A phenylalanine, the first of an adjacent pair on one helix, stands out at this site, with a tyrosine, tryptophans and several charged loop residues around it. The target is a transposase IS200-like domain-containing protein from Cyanophyceae, possibly just one domain of it, and the binder is a 66-residue minibinder.

Target sequence: MQKPKLKIFQRRLPHWELDGAVYFITFNTWEKLELSLEAREIVFNSCLFFDKNRYRIFVLVVMTNHVHLLIQPLLKSENEFWSLSNIMKSIKGYSAKQIPKVMKHLGTVWQDERYDRIIRNDEEFQQYWEYLRQNPVKAGLSSSPENYPFFWQLPE

Starting binder: SLAETVIEKIRRAKEKGISLQTIIDLAIFATIEEADLSDEEIEELKRSFYSAKSVDELIEAVREVL

Co-folded model of the target and the binder:
């Protein structure tokens, strides 16, 4: 009798030779600014809109004062991938202009510093994917990952 | 081309359920970021893109402007 394998499609780290490395990224609001629903939607849509331009998204979650991403830089030229700094400029740019308007916020929206970490293997990929999925639930923002409006994951 | 790149973003955004108004705003921002447009060219871009009443009309506007 054969034991069932994982019944869900196992998320595997992409081949590195096709694109860039996969990164887990966190970036934070300045001074823990709490993003309104409208502000979180702006960030969420910005990240998704620029998907597959300079990077490919696997998982995105927009929390009240920080954003988590699992992403892969794409090729900029024959032997050069887009840098994380260039990618972050795309992701932050629109929201940095819009959030002050919609929240009546004076001052900086985003911290300049980010946290990033390369994903080294399939086990880490699955662990960070699940961590991001559960983040809104553990924070009390949603009853399930799928019901949190500012969570997105790449379809299988 | 820039036009095709912007059009692809627009299509993917629609598939993800982003509203037309938000797609227009982001398409304008993306175009300005990637092209070196004069103030006059930016205003023409905005007039053209904001006139779209559907994603299909927005795609047409992108093709005409870019």

All structures here are computed, and each effect on binding is a model's judgment of the predicted interface, not a measurement. Every mutant is made from the parent, the best design so far, and compared with it. Substitutions are always in the binder.

Q: Loop residue I18 rests against the target's N45. What does I to L at position 18 do?

A: The mutant is far less likely to bind, by the model, which cannot place it with confidence. Leucine has the same size as isoleucine, so the different branching may be responsible.

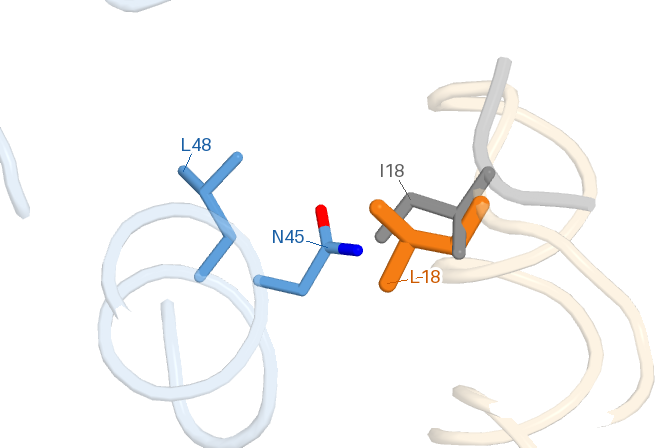
I to L at position 18 near the target's N45 and L48, with the old side chain gray, the new one orange and target residues blue. Throughout, dashed lines are the polar contacts of just the one model drawn; the text follows the consensus of the predictions, so the two can differ.

Q: T22, on the binder's second helix, also lies against the target's N45. What follows from T to G at position 22?

A: Predicted binding becomes much less likely, and no reliable pose emerges. Glycine offers no side chain for packing and may also loosen the helix.

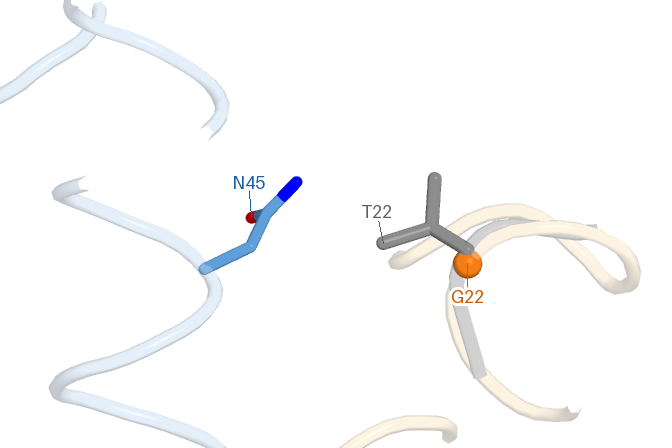
T to G at position 22, overlaid on the parent's pose, beside the target's N45.

Q: R12, on the first helix, hydrogen-bonds to the backbone of the target's D51 and leans on K52, while I18 meets N45. What about R to E at position 12 with I to M at position 18?

A: By the model, this mutant is far more likely to bind, and it becomes the parent. E12 only grazes D51 and K52, while M18 reaches L48 as well as N45. The binder's E33 gains a salt bridge to the target's R54 and a hydrogen bond to S90. Its F29 trades F50 and K97 for S90, and its K9 leaves F50. Flexible methionine may fit better, and glutamate may ease repulsion from K52, but neither can be credited alone.

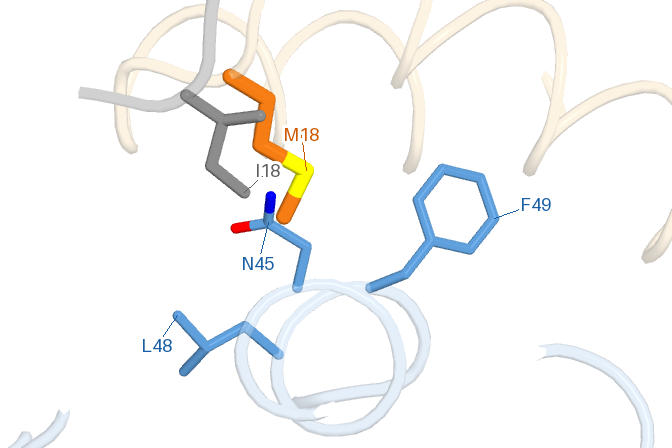
I to M at position 18, with the target's N45, L48 and F49.

Q: D25 sits against the target's Y94 from the second helix. How does D to L at position 25 fare?

A: The model rates it much less likely to bind and finds no dependable pose. Leucine often suits an aromatic neighbor, but this spot may prefer something small or acidic.

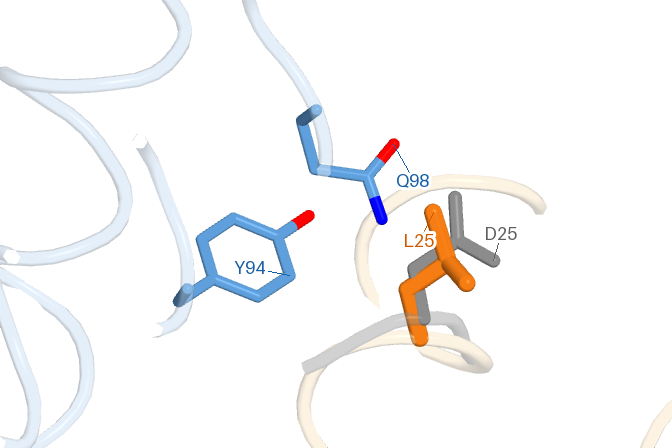
D to L at position 25, overlaid on the parent's pose, near the target's Y94 and Q98.

Q: L26 nestles among the target's N45, S46, F49 and Y94. What is the effect of L to V at position 26?

A: The computed likelihood of binding drops sharply, and the placement is uncertain. Shorter valine probably cannot fill the space as leucine does.

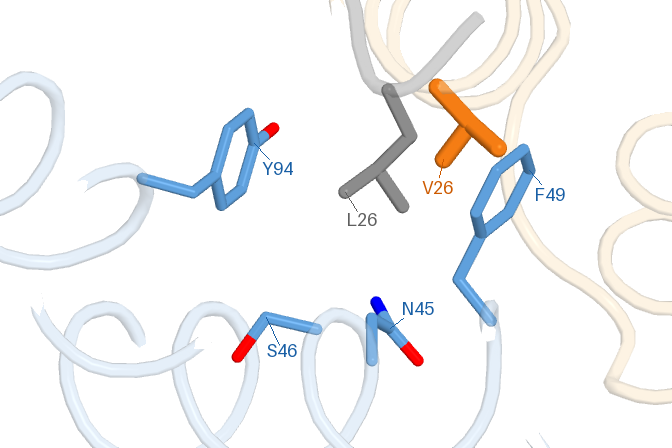
L to V at position 26, overlaid on the parent's pose, among the target's N45, S46, F49 and Y94.

Q: A27, on the second helix, just brushes the target's F49. What happens with A to Y at position 27?

A: Binding is far less likely, by the model, and no trustworthy pose results. The ring may crowd the interface or the binder's own core.

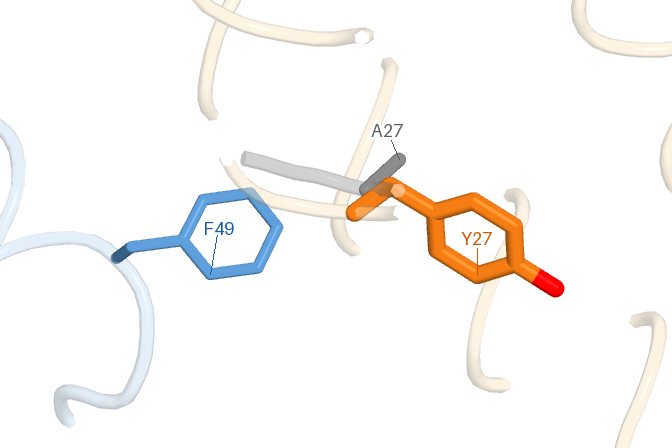
A to Y at position 27, with the target's F49.

Q: L26 contacts the target's N45, S46, F49 and Y94, and E33 bonds to its R54 and S90. How do L to Q at position 26 and E to H at position 33 fare together?

A: The model finds the pair much less likely to bind and cannot settle on a pose. One substitution puts a polar group among aromatic rings and the other removes a charge that pairs with R54, so either could be responsible.

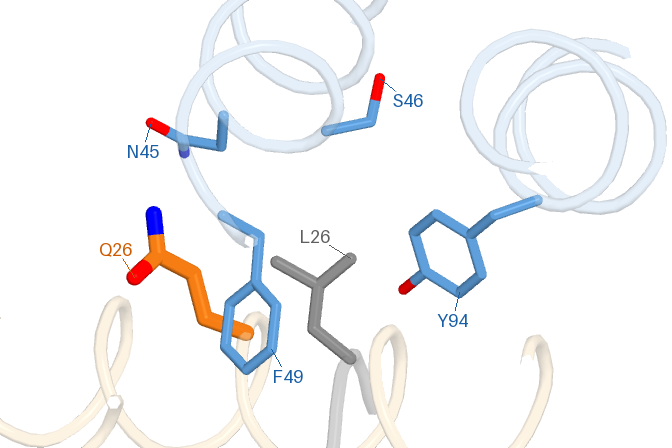
L to Q at position 26, surrounded by the target's N45, S46, F49 and Y94.

Q: T22 touches the target's N45, and E34, farther along the same helix, forms a salt bridge with R54. What about T to D at position 22 plus E to D at position 34?

A: This mutant is predicted to be far less likely to bind, with no convincing placement. Aspartate may pack poorly at 22 or fall short of R54 at 34; the effects cannot be separated.

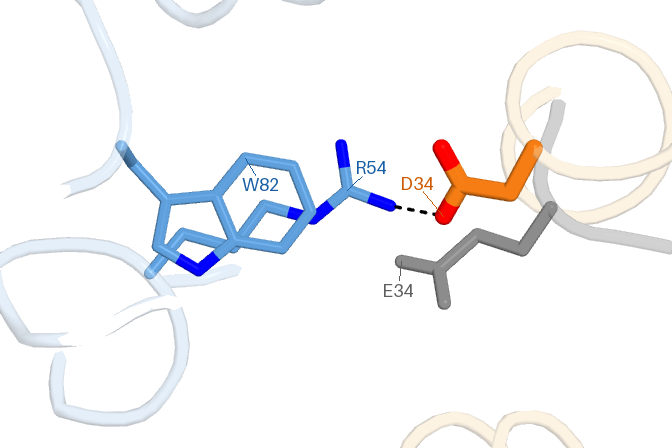
E to D at position 34, near the target's R54 and W82.

Q: E33 pairs with the target's R54, and both touches and hydrogen-bonds to S90. What does E to T at position 33 do?

A: It leaves the binder much less likely to bind, by the model, and without a credible pose. Threonine probably lacks both the reach and the charge for those partners.

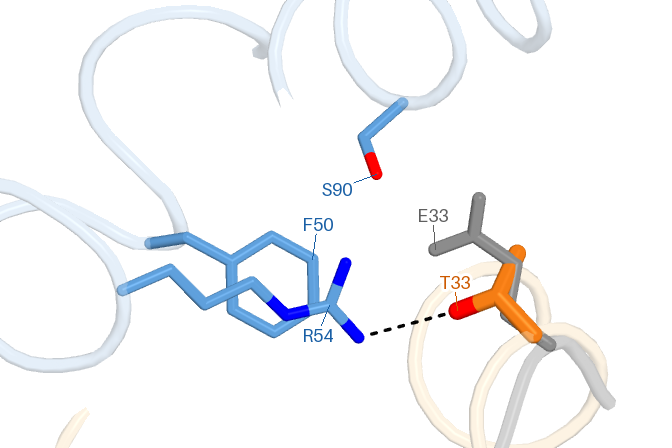
E to T at position 33, with the target's F50, R54 and S90.

Q: In the current parent, K16 on the first helix lies against the target's L48. What follows from K to Y at position 16?

A: The model judges the mutant far more likely to bind, so it takes over as parent. Y16 contacts L48, D51 and W152 and hydrogen-bonds to D51. The binder's K9 also regains F50, and its M18 reaches F49. Tyrosine plausibly suits this mixed surface by offering a ring to the nonpolar residues and a hydroxyl to the acid.

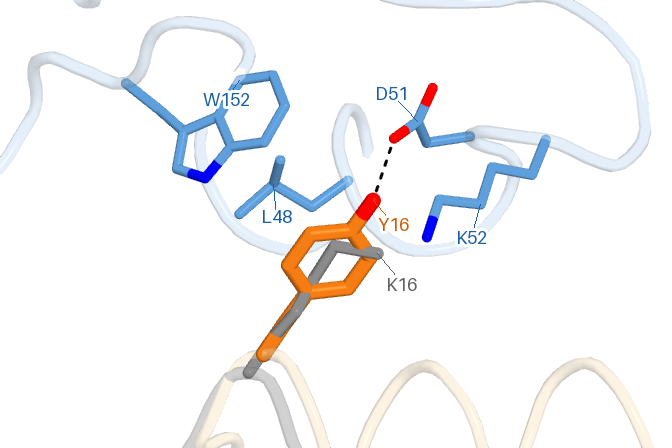
K to Y at position 16, beside the target's L48, D51, K52 and W152.

Q: Y16 meets the target's L48, D51 and W152, while F29 on the second helix covers S90, G93 and Y94. How do Y to V at position 16 and F to N at position 29 turn out?

A: Together they make binding far less likely, by the model, and the pose is unresolved. Each removes a ring from the interface, and either loss might be enough.

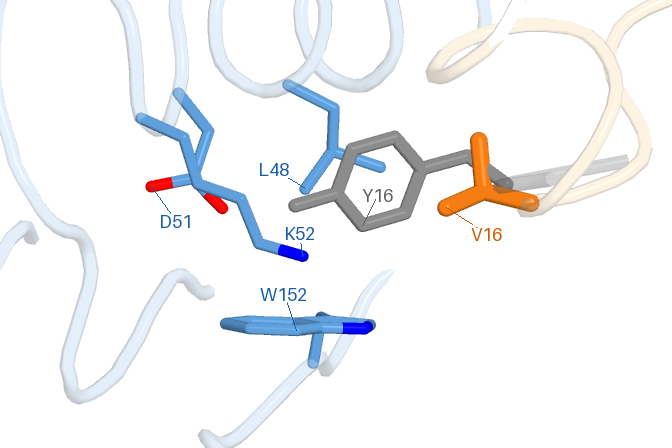
Y to V at position 16, overlaid on the parent's pose, near the target's L48, D51, K52 and W152.

Q: L26 still sits among the target's N45, S46, F49 and Y94. What does L to Q at position 26 do alone?

A: The mutant is much less likely to bind in the prediction, which yields no firm pose. This substitution is thus damaging without any change at 33. Taken with valine, it suggests that both leucine's shape and its nonpolar character matter.

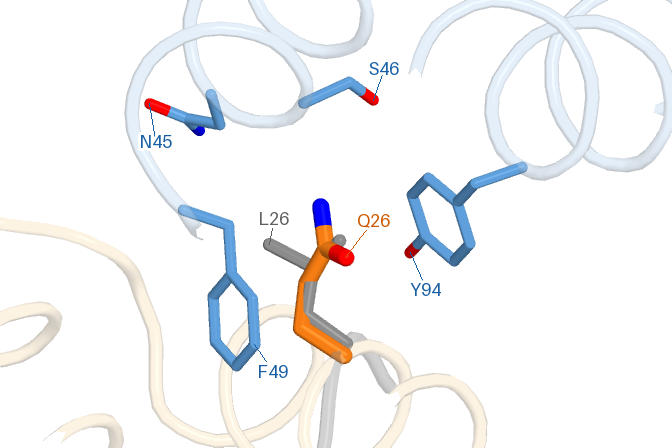
L to Q at position 26, with the target's N45, S46, F49 and Y94.

Q: K9, on the first helix, touches the target's F49, F50 and N53 near the similarly charged R54, and F29 covers S90, G93 and Y94. What about K to P at position 9 with F to V at position 29?

A: By the model, the pair is far less likely to bind. P9 keeps lysine's packing partners, but V29 retains only Y94. The binder also gains a hydrogen bond from E12 to the target's N53 and a salt bridge from E15 to K52. Proline may strain the helix, or valine may leave a gap.

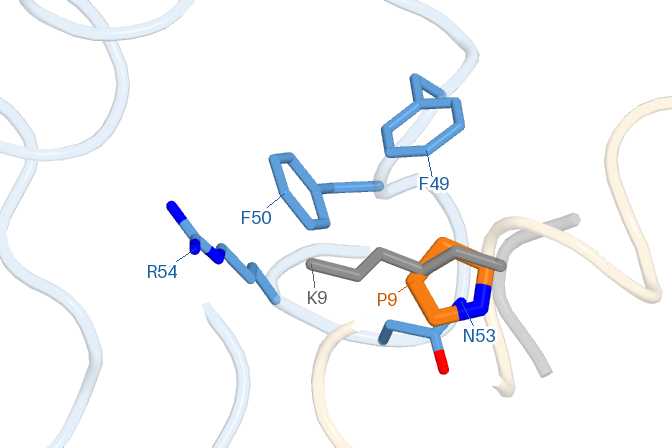
K to P at position 9, near the target's F49, F50, N53 and R54.

Q: F29 lies over the target's S90, G93 and Y94. What is the effect of F to H at position 29?

A: The mutant is more likely to bind, by the model, and is the new parent. H29 contacts F50, S90 and Y94 and hydrogen-bonds to S90, including its backbone, although the binder's Y16 stops packing against D51. Histidine seems to preserve a flat ring while adding polar atoms that suit the serine.

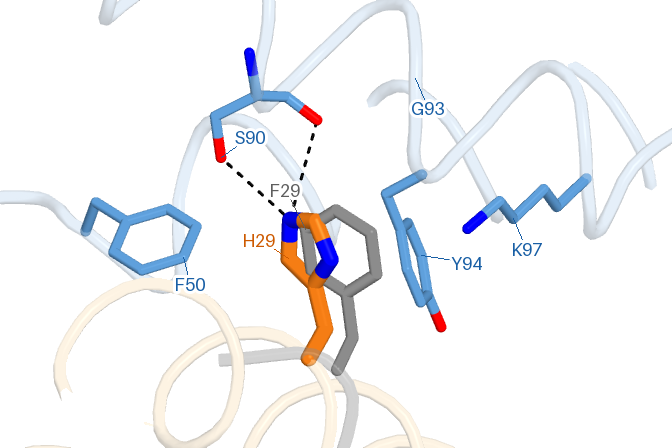
F to H at position 29, with the target's F50, S90, G93, Y94 and K97.

Q: Y16 touches the target's L48 and W152 and hydrogen-bonds to D51, and D25 rests on Y94. How do Y to W at position 16 and D to H at position 25 fare?

A: The model makes this mutant much less likely to bind and gives no secure placement. Tryptophan lacks the hydroxyl, and histidine replaces a small acid with a ring. Either might explain the result.

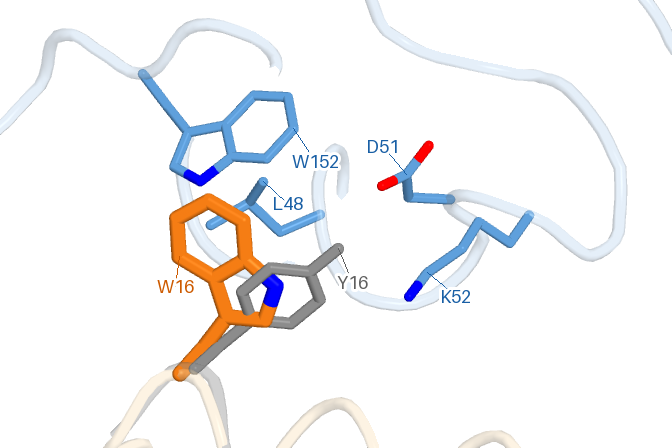
Y to W at position 16, overlaid on the parent's pose, beside the target's L48, D51, K52 and W152.

Q: E12 makes only glancing contact with the target's D51 and K52. What does E to S at position 12 do?

A: Binding is less likely, by the model. S12 is just as peripheral, while the binder's H29 loses a hydrogen bond to S90 and its Y16 packs against D51 again. The local contacts explain little, though attraction between glutamate and K52 may matter.

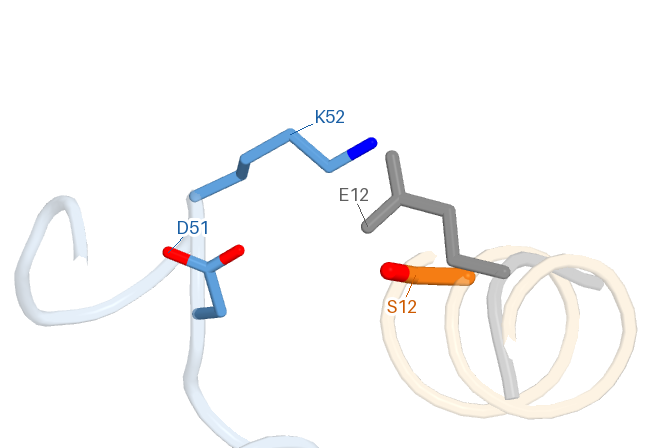
E to S at position 12, near the target's D51 and K52.

Q: I23, on the second helix, hardly reaches the target's F49. What follows from I to T at position 23?

A: The mutant is about as likely to bind, by the model, and the parent stays. T23 remains marginal, while the binder's Y16 regains packing on D51 and its A13 loses F49. The position probably contributes little to the interface.

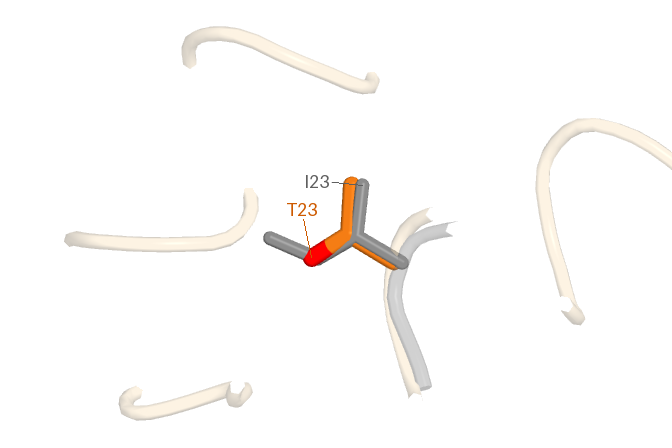
I to T at position 23, with no target residue close enough to draw.

Q: K9 now contacts the target's F49 and N53, with R54 close by. What happens with K to L at position 9?

A: The model rates the mutant more likely to bind, and it replaces the parent. L9 touches F49, F50 and N53, the binder's E12 forms a salt bridge with K52, and its Y16 packs against D51. Leucine probably suits the paired phenylalanines, and unlike lysine or proline it neither repels R54 nor strains a helix.

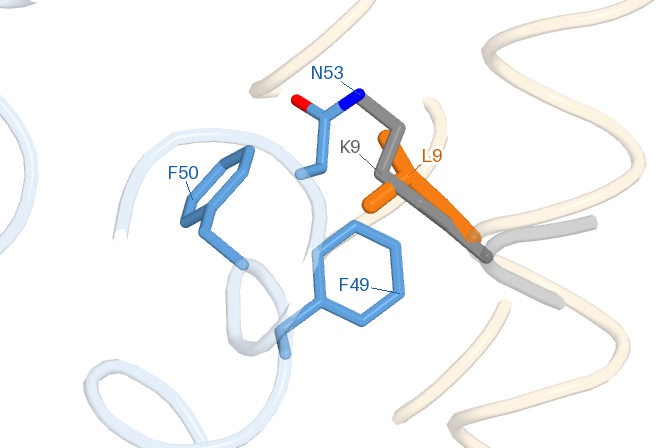
K to L at position 9, against the target's F49, F50 and N53.

Q: E33 forms a salt bridge with the target's R54 and also bonds to S90. What is the effect of E to Q at position 33?

A: This mutant is far less likely to bind, by the model. Q33 keeps only a hydrogen bond to R54, and the binder's H29 loses packing and a hydrogen bond at S90, though its D25 gains a hydrogen bond to Y94. Because glutamine is nearly the same size as glutamate, the charge appears to be what matters.

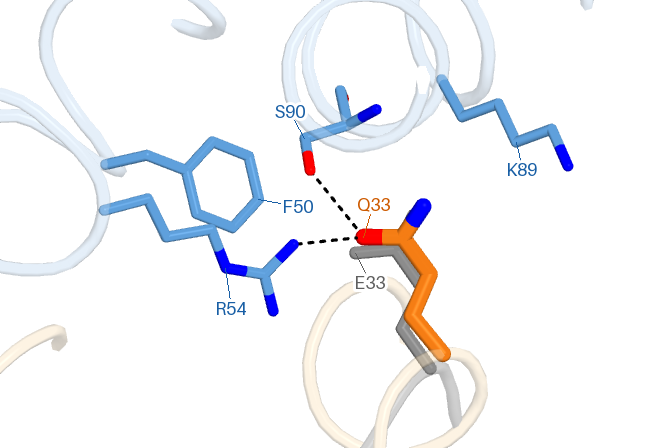
E to Q at position 33, with the target's F50, R54, K89 and S90.

The best design overall carries K to L at position 9, R to E at 12, K to Y at 16, I to M at 18 and F to H at 29. By the model, it is far more likely to bind than the starting binder, and its predicted interface is confident.

Final binder: SLAETVIELIREAKEYGMSLQTIIDLAIHATIEEADLSDEEIEELKRSFYSAKSVDELIEAVREVL

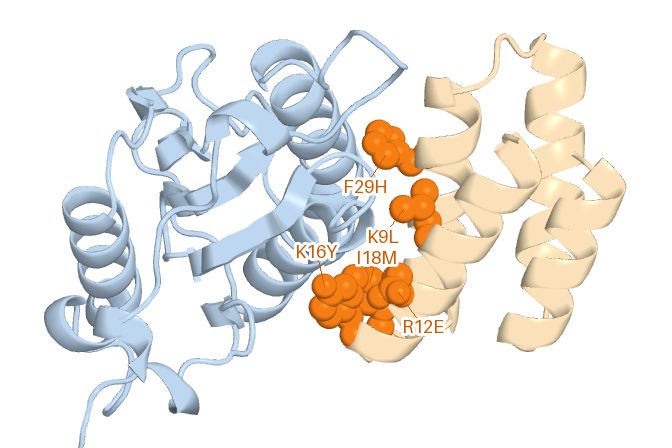
The final complex, with the target pale blue, the binder pale orange and side chains that differ from the start as orange spheres.

The predictions favor nonpolar cover for the target's F49 and F50, supplied by the binder's L9, A13, M18, L26 and A30, with leucine preferred at 26. They favor tyrosine at binder position 16, facing the target's L48, D51 and W152, and histidine at 29, facing S90 and Y94. Glutamates at binder positions 33 and 34 pair with the target's R54, and another at 12 pairs with K52. The evidence for charge is clearest at 33.

The predictions also favor keeping the binder's T22 against N45 and D25 against Y94, while position 23 tolerates threonine. They argue against leucine at 18 or 25, glycine at 22, a shorter or polar residue at 26, a bulky ring at 27 and the loss of the acid at 12 or 33.